# Mutating a minibinder against bacterioferritin

The target is bacterioferritin from Eubacteriales.

Target sequence: MKGNPKLIETLNALLADELAAINQYIVHAEMCEDWGYAKLHDSFQQRSIQEMKHAEMLIGRILFLGGKPIVTELNNINIGSEVPKQLEFDLAAEEGAIKAYNDAIALAGEVGDNATRDILVQILNDEDRHMDELEELLDQIEQMTLPIFLTTQVG

Starting minibinder, 63 residues: QSAPKAMLRLAQAMVRRLERRIRRNDENNEDDQMLLRFFQRQADIWRPVVDRDDDDDDDDDDQ

Computed backbone of the complex, before any changes:
């Protein structure tokens, strides 16, 4: 199928965001594992795996629309040297993703591609959940302090 | 726009860590296998880009 060129360009921009998120989240996961925070490791790793599933959905849709997936362009990756900064960077990535997916959903509707719109809404719902999870962790740090929070993250 | 060398190093480091983890884990590790395949593909993507960048000055020898 020959899809709308602007929509295909937008899907590739989202793919670049997803590829950046995969790498950012997995680096944070492995840093936490090295520090012995097994629960944080699991949380970051599972989020990265879900971003990999999002990338697969985007690739599949781009191919269906007759576009070429671009996998060698990534947006910036921000690595936190400490847990609170890691969570802040990941929260910022989720906030950016939510905005980008909302803009893409509007474009998909505008060009009359409701099947793409539905795919993007499914991904957006996952990003909302990721944001809620990250906000909860940051709230816990503020309420109990970082040292106490970290004791709850040891495996 | 990211530094290709950094991306290749990350992918290669993750492959090594995941291979070690898979060998040491007696339980089902489907997530680790998925991550391993992903970072193997990332290394395959970035390796040619890094090789081209490292040889850019030498590639001007095409006469």
């Amino acid at each position: 199928m020959k899809g709308n060129p602007k929509l295909i360009e937008t899907l590739n921009a989202l793919l670049a965001d997803e590829l950046a998120a995969i790498n950012q989240y997995i680096v944070h996961a492995e840093m936490c594992e090295d520090w012995g925070y097994a629960k944080l490791h699991d949380s970051f790793q599972q989020r990265s795996i879900q971003e990999m599933k999002h990338a697969e959905m985007l690739i599949g849709r781009i191919l269906f629309l007759g576009g070429k997936p671009i996998v060698t362009e990534l947006n910036n990756i921000n690595i936190g040297s400490e847990v609170p900064k890691q969570l802040e960077f990941d929260l910022a990535a989720e906030e950016g993703a939510i905005k980008a997916y909302n803009d893409a959903i509007a474009l998909a509707g505008e060009v009359g591609d409701n099947a793409t719109r539905d795919i993007l809404v499914q991904i957006l719902n996952d990003e909302d959940r990721h944001m809620d999870e990250l906000e909860e962790l940051l709230d816990q740090i503020e309420q109990m302090t970082l040292p106490i929070f970290l004791t709850t993250q040891v495996g | 726009q990211s530094a290709p060398k950094a991306m290749l190093r990350l992918a290669q480091a993750m492959v090594r860590r995941l291979e070690r983890r898979i060998r040491r884990n007696d339980e089902n590790n489907e997530d680790d296998q998925m991550l391993l395949r992903f970072f193997q593909r990332q290394a395959d993507i970035w390796r040619p880009v890094v090789d081209r960048d490292d040889d850019d000055d030498d590639d001007d020898d095409d006469q």

Nothing here comes from an experiment: structures and outcomes alike are computed predictions.

## Trial 1: R21Q

When R21Q is introduced, the predicted complex with the target is weaker. The mutation replaces a positively charged arginine in the binder's first helix with a neutral amide. Neither the starting design nor the variant can be placed reliably on the target, so there are no contacts to explain the difference. The starting design remains the reference, meaning the best design so far and the one on which the next trial is built.

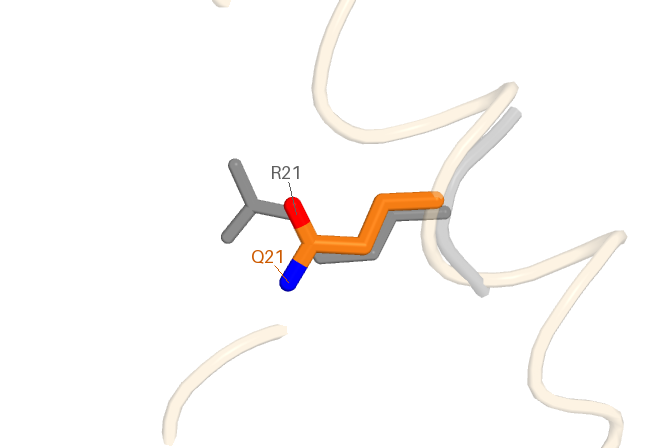
R21Q, with the old binder laid onto the new pose and no target residue near enough to draw; in the close-ups, the old side chain is gray, the new one orange and target residues blue. Only one of the repeated predictions is pictured each time, with dashes for its possible hydrogen bonds; some don't hold up in repeat predictions, and the text doesn't count them.

## Trial 2: I45M

Built from the reference, the I45M variant is predicted to be neither a stronger nor a weaker binder. In the second helix, a branched hydrophobic side chain gives way to a longer, more flexible one. The binder's position on the target is uncertain with either, so we learn little about what this site prefers. The reference keeps Ile45.

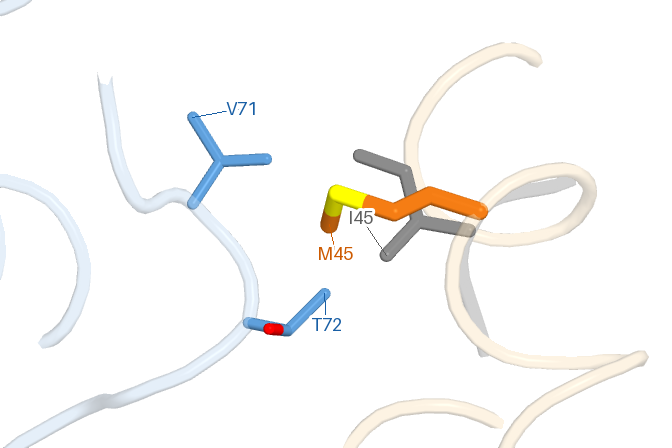
I45M, with target Val71 and Thr72.

## Trial 3: M34I/F39Y

Under M34I/F39Y, predicted affinity for the target goes up sharply. Both mutations lie in the second helix, and the binder now settles into a pose we can interpret. Its Ile34 rests against target Met52, while its Tyr39 lies on target Ile26 and forms a hydrogen bond with target Asn23.

Tyrosine keeps the ring of phenylalanine and adds a hydroxyl, which plausibly suits a spot where a hydrophobic side chain sits beside an amide. Isoleucine offers a stiffer nonpolar surface than methionine. Because the mutations arrive together, we cannot divide the credit. Both are carried forward in the new reference.

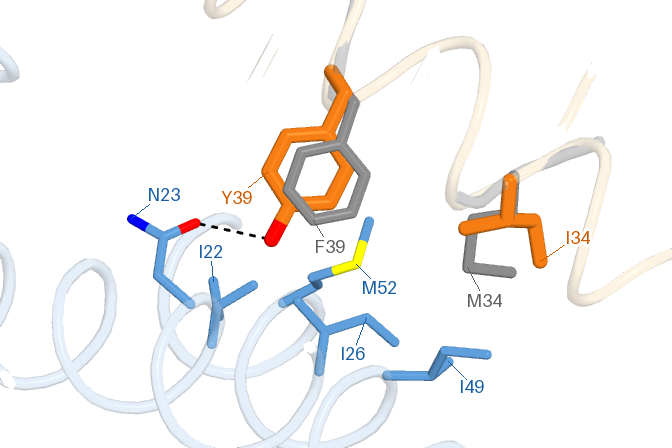
M34I and F39Y, with target Ile22, Asn23, Ile26, Ile49 and Met52.

## Trial 4: D31N

D31N is expected to leave the binder less able to bind the target. Asp31, in the binder's second helix, sits against target Ile49. Asparagine, nearly the same shape but uncharged, does so too, and the neighboring binder Asp32 even gains a hydrogen bond to target Gln45. The contacts therefore don't explain the loss. The negative charge may matter, although no salt bridge to the target is seen here. Asp31 stays.

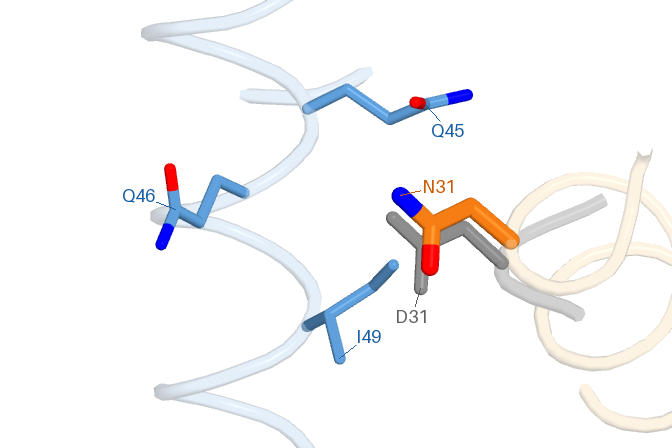
D31N, with target Gln45, Gln46 and Ile49.

## Trial 5: D31E/Y39K

So here's the prediction for D31E/Y39K: it binds the target much worse. In the reference, binder Asp31 meets target Ile49, and binder Tyr39 engages target Asn23 and Ile26. The variant has no dependable pose at all. Glutamate lengthens the acidic side chain, while lysine replaces a ring and its hydroxyl with a flexible, positively charged chain. Either could be responsible on this evidence, and neither is kept.

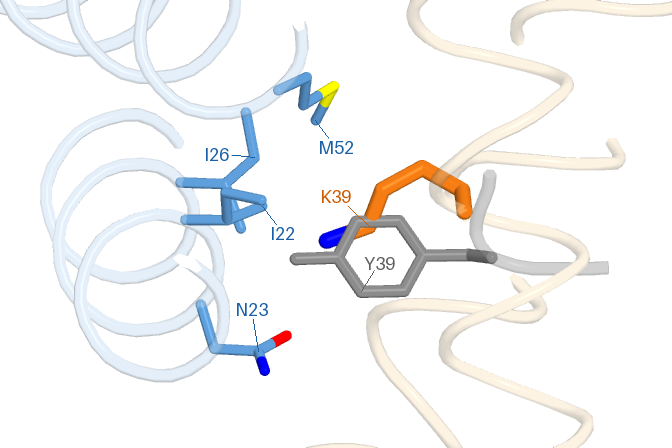
Y39K, with target Ile22, Asn23, Ile26 and Met52.

## Trial 6: D31E

The model says D31E alone greatly weakens the interface. Adding a single methylene to the side chain that lay against target Ile49 is enough to leave the binder's placement unresolved. The previous result thus tells us little about Y39K itself.

Asparagine keeps the size of binder Asp31 and glutamate keeps its charge, yet both do worse. The likely reading is that this position needs a side chain that is both short and acidic. The reference is unchanged.

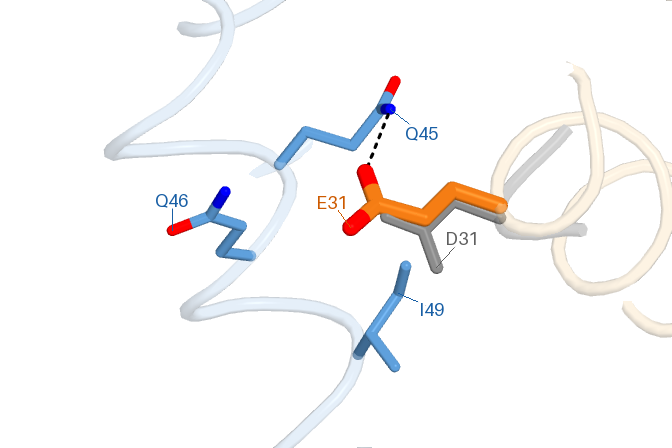
D31E, with target Gln45, Gln46 and Ile49.

## Trial 7: L10A/L35F

When L10A/L35F is introduced, the modelled complex is far weaker. In the reference, Leu10 on the binder's first helix covers target Asn23 and Val27, and Leu35 on the second nestles among target Ile26, Gln45 and Ile49. The variant no longer docks convincingly. Alanine may leave a gap at one site, and phenylalanine may crowd the other, but the trial cannot separate these effects. Both mutations are dropped.

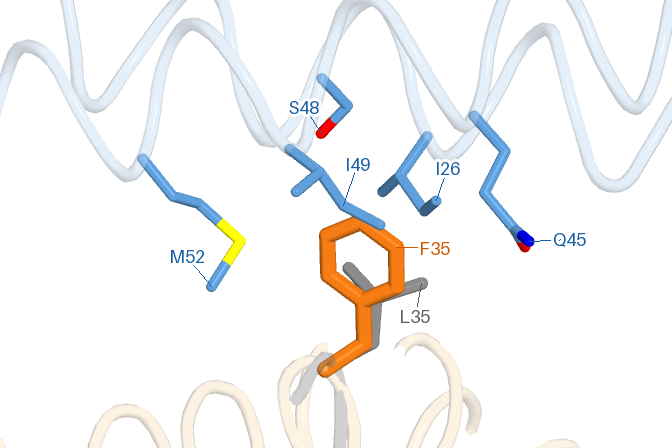
L35F, with the variant laid onto the earlier design's pose beside target Ile26, Gln45, Ser48, Ile49 and Met52.

## Trial 8: A3L/D32A

Made from the same reference, the A3L/D32A variant is predicted to be by far the weaker binder. Ala3, in the binder's first helix, only grazes target Leu74, and Asp32, in the second, only brushes target Gln45. Even so, the variant loses its defined position on the target. Such light contacts don't account for so large an effect, and we cannot tell whether the added bulk or the missing carboxylate is to blame. Neither mutation goes forward.

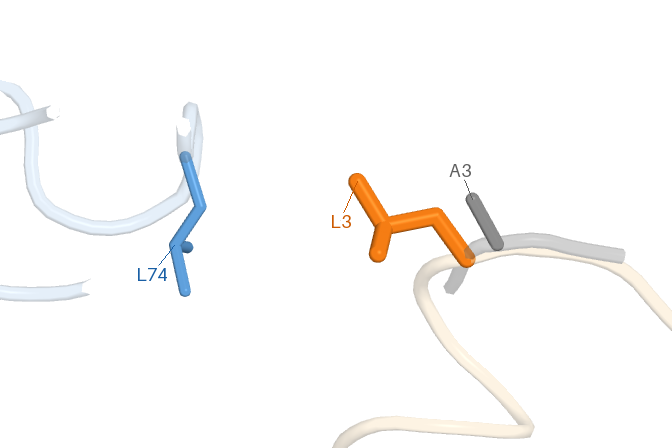
A3L, with target Leu74.

## Trial 9: K5Q

Under K5Q, computed affinity holds steady. Neither lysine nor glutamine at this first-helix position makes lasting contact with the target, which probably explains why the charge is dispensable. Elsewhere, binder Arg21 picks up a hydrogen bond to target Gln45, with no evident net benefit. The reference retains Lys5.

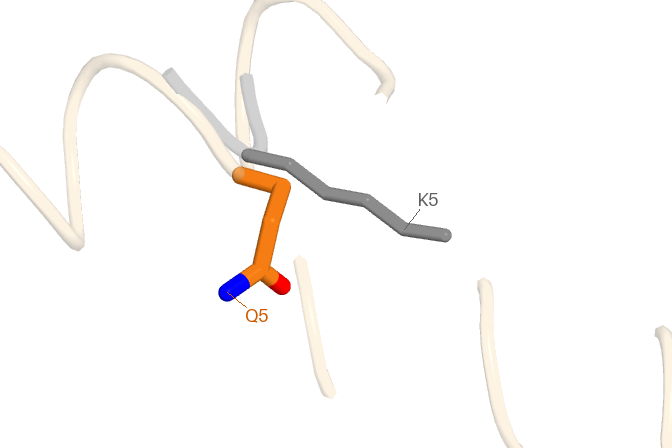
K5Q, with no target residue near enough to draw.

## Trial 10: M7Q/Y39H

M7Q/Y39H is expected to leave the binder much less able to bind the target. In the reference, Met7 of the binder's first helix leans on target Leu74, and binder Tyr39 spans target Asn23 and Ile26. The variant yields no trustworthy arrangement. Glutamine is more polar than methionine, and histidine may be too short to reproduce both the packing and the hydrogen bond of tyrosine. Neither explanation is tested separately, and the reference stands.

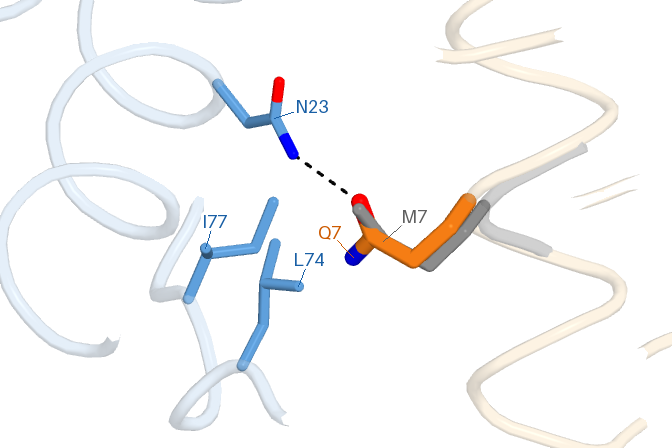
M7Q, with target Asn23, Leu74 and Ile77.

## Trial 11: M7T/F38W

With M7T/F38W, the prediction comes down to this: it binds the target far better. Phe38, in the binder's second helix, occupies a hydrophobic patch formed by target Leu19, Ile22 and Met52. Tryptophan keeps the same partners, and its larger ring plausibly covers them more fully.

Binder Thr7 only skims target Asn23 and Leu74, giving up the closer packing that methionine had on Leu74. Farther along the first helix, binder Met14 now reaches target Ile26. It is tempting to credit the tryptophan, but a smaller residue at position 7 might also let the binder seat differently. Both mutations enter the new reference.

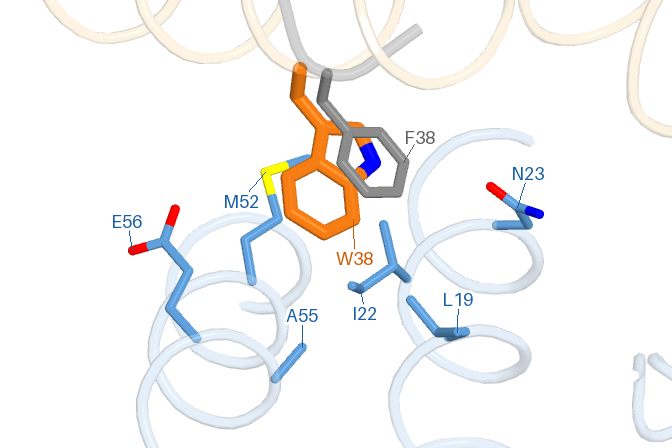
F38W, with target Leu19, Ile22, Asn23, Met52, Ala55 and Glu56.

## Trial 12: T7V/R21Q

The model says T7V/R21Q severely weakens the interface. Valine is about the size of threonine and makes the same glancing contacts with target Asn23 and Leu74. Binder Arg21, however, forms a salt bridge with target Glu30 in the reference, and glutamine finds no stable partner.

Other contacts shift as well. Binder Arg17 trades its salt bridge with target Asp34 for one with Glu33, binder Leu35 leaves target Ile26, and binder Tyr39 loses its hydrogen bond to target Asn23. New packing of binder Pro4 on target Leu74 and of binder Tyr39 on target Met52 does not compensate. Losing a positive charge opposite an acidic surface is the likelier cause, consistent with trial 1, though T7V may contribute. Neither is kept.

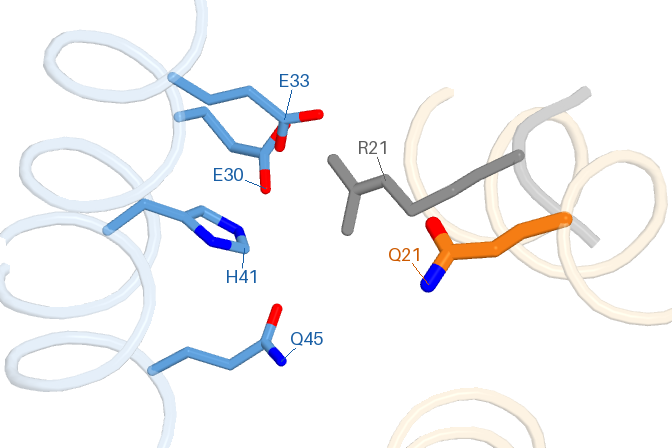
R21Q, with target Glu30, Glu33, His41 and Gln45.

## Trial 13: R17E/D32E

When R17E/D32E is introduced, the predicted complex is much weaker. Arg17, on the binder's first helix, lies along target Glu30 and forms salt bridges with it and with target Asp34, whereas binder Asp32 is only just in contact with target Gln45. The variant cannot be positioned with any certainty. Repulsion between the new Glu17 and the target's carboxylates is the natural inference, although the longer side chain at position 32 could also play a part. The reference stays as it is.

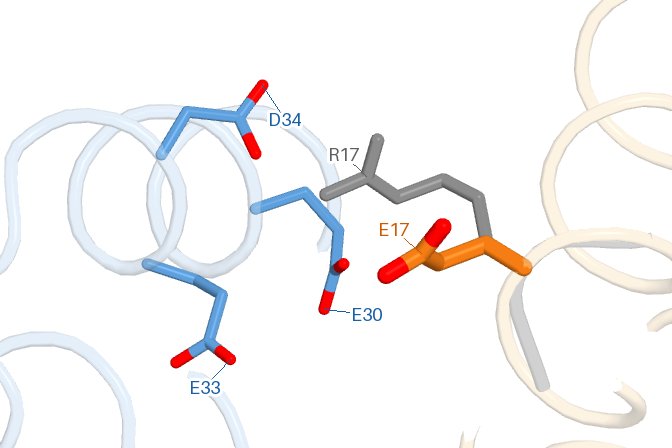
R17E, with the variant laid onto the earlier design's pose beside target Glu30, Glu33 and Asp34.

## Trial 14: L35V

Built from the reference, the L35V variant is predicted to be the stronger binder. In the second helix, Leu35 contacts target Ile26, Gln45, Ile49 and Met52, and the shorter valine keeps all of these except Met52. Meanwhile, binder Arg21 gains packing and a salt bridge with target Glu33, and binder Asp32 gains a hydrogen bond to target Gln45.

A smaller side chain here may let the helices settle so that these polar groups meet. That would also fit the result with phenylalanine in trial 7, though L10A confounds that comparison. L35V joins the reference.

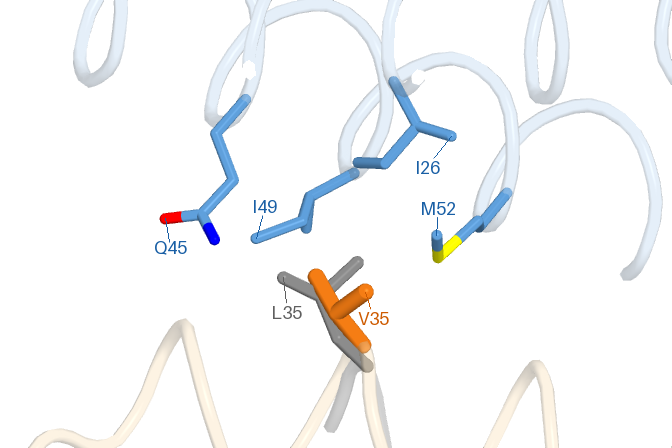
L35V, with target Ile26, Gln45, Ile49 and Met52.

## Trial 15: M14I/Q33R

Under M14I/Q33R, predicted affinity stays about level. Met14, in the binder's first helix, touches target Ile26 and Glu30, while isoleucine reaches only Ile26. Position 33 of the second helix has no persistent target contact as either glutamine or arginine. The mutations could each be neutral or could offset one another, and neither is adopted.

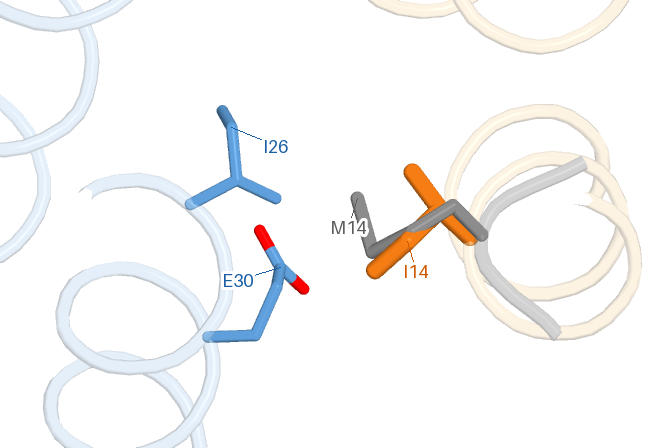
M14I from the M14I/Q33R variant, with target Ile26 and Glu30.

## Trial 16: M14I

M14I alone is expected to leave the binder about as able to bind the target as before. Again, binder Ile14 holds on to target Ile26 and lets go of target Glu30. This suggests that either hydrophobic side chain serves here, and that Q33R had little effect in the previous trial. The reference keeps Met14.

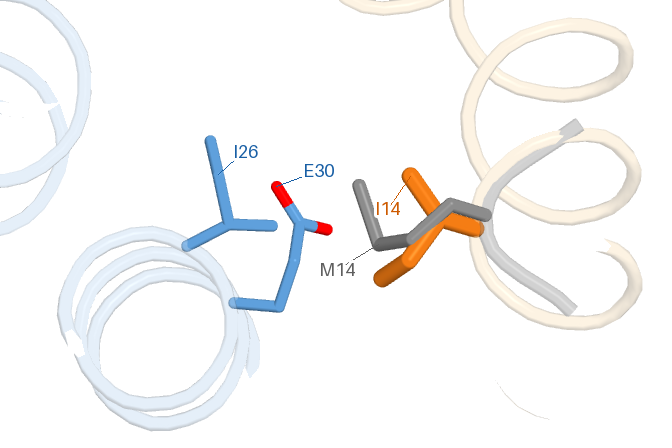
M14I alone, with target Ile26 and Glu30.

## The final design

The best design overall is the reference from trial 14, which carries M7T/M34I/L35V/F38W/F39Y. It is predicted to bind far better than the starting design, and its modelled interface is well defined.

Final sequence: QSAPKATLRLAQAMVRRLERRIRRNDENNEDDQIVLRWYQRQADIWRPVVDRDDDDDDDDDDQ

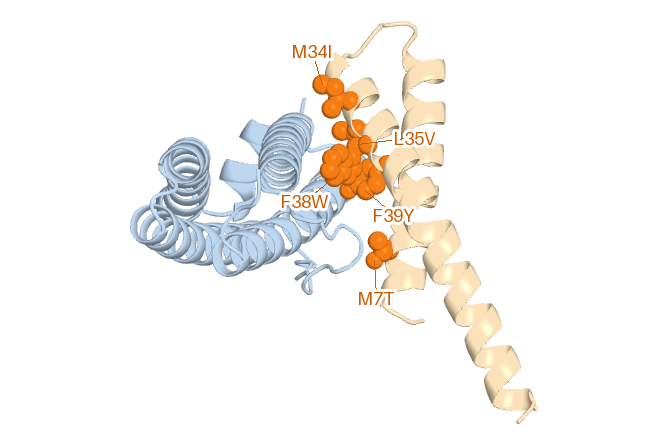
The whole final complex, with the target pale blue, the binder pale orange and the side chains that differ from the start as orange spheres.

## What this target wants from a binder

The predictions favor a hydrophobic center supplied largely by the binder's second helix. A large aromatic at position 38 covers target Leu19, Ile22 and Met52, and a tyrosine at 39 combines packing on target Ile26 with a hydrogen bond to Asn23. Each arrived with another mutation, so their individual importance is inferred. Position 35 does better with compact valine than with leucine among target Ile26, Gln45 and Ile49, and binder Ile34 also rests on Ile49 in the final model.

Nonpolar side chains extend this surface. Binder Leu10 meets target Asn23 and Val27, and either methionine or isoleucine at 14 meets target Ile26. Binder Ile45 lies on target Val71, and binder Trp46, never mutated, lies on target Thr72 and Leu74.

Around this center, the predictions favor positive charge opposite the target's acidic residues. Binder Arg17 pairs with target Glu30 and Asp34, binder Arg21 with target Glu30 and Glu33, and the untested binder Arg41 with target Glu56. Position 31, beside target Ile49, prefers aspartate, and binder Asp32 forms a hydrogen bond with target Gln45.

The clearest things to avoid are lengthening or neutralizing binder Asp31 and replacing binder Arg21 with glutamine. Paired mutations also argue, less directly, against an acid at 17, alanine at 10, a bulky ring at 35, and replacing Asp32 or Tyr39. The mutations tried at binder positions 5 and 33, which make no lasting target contact, bring no predicted gain.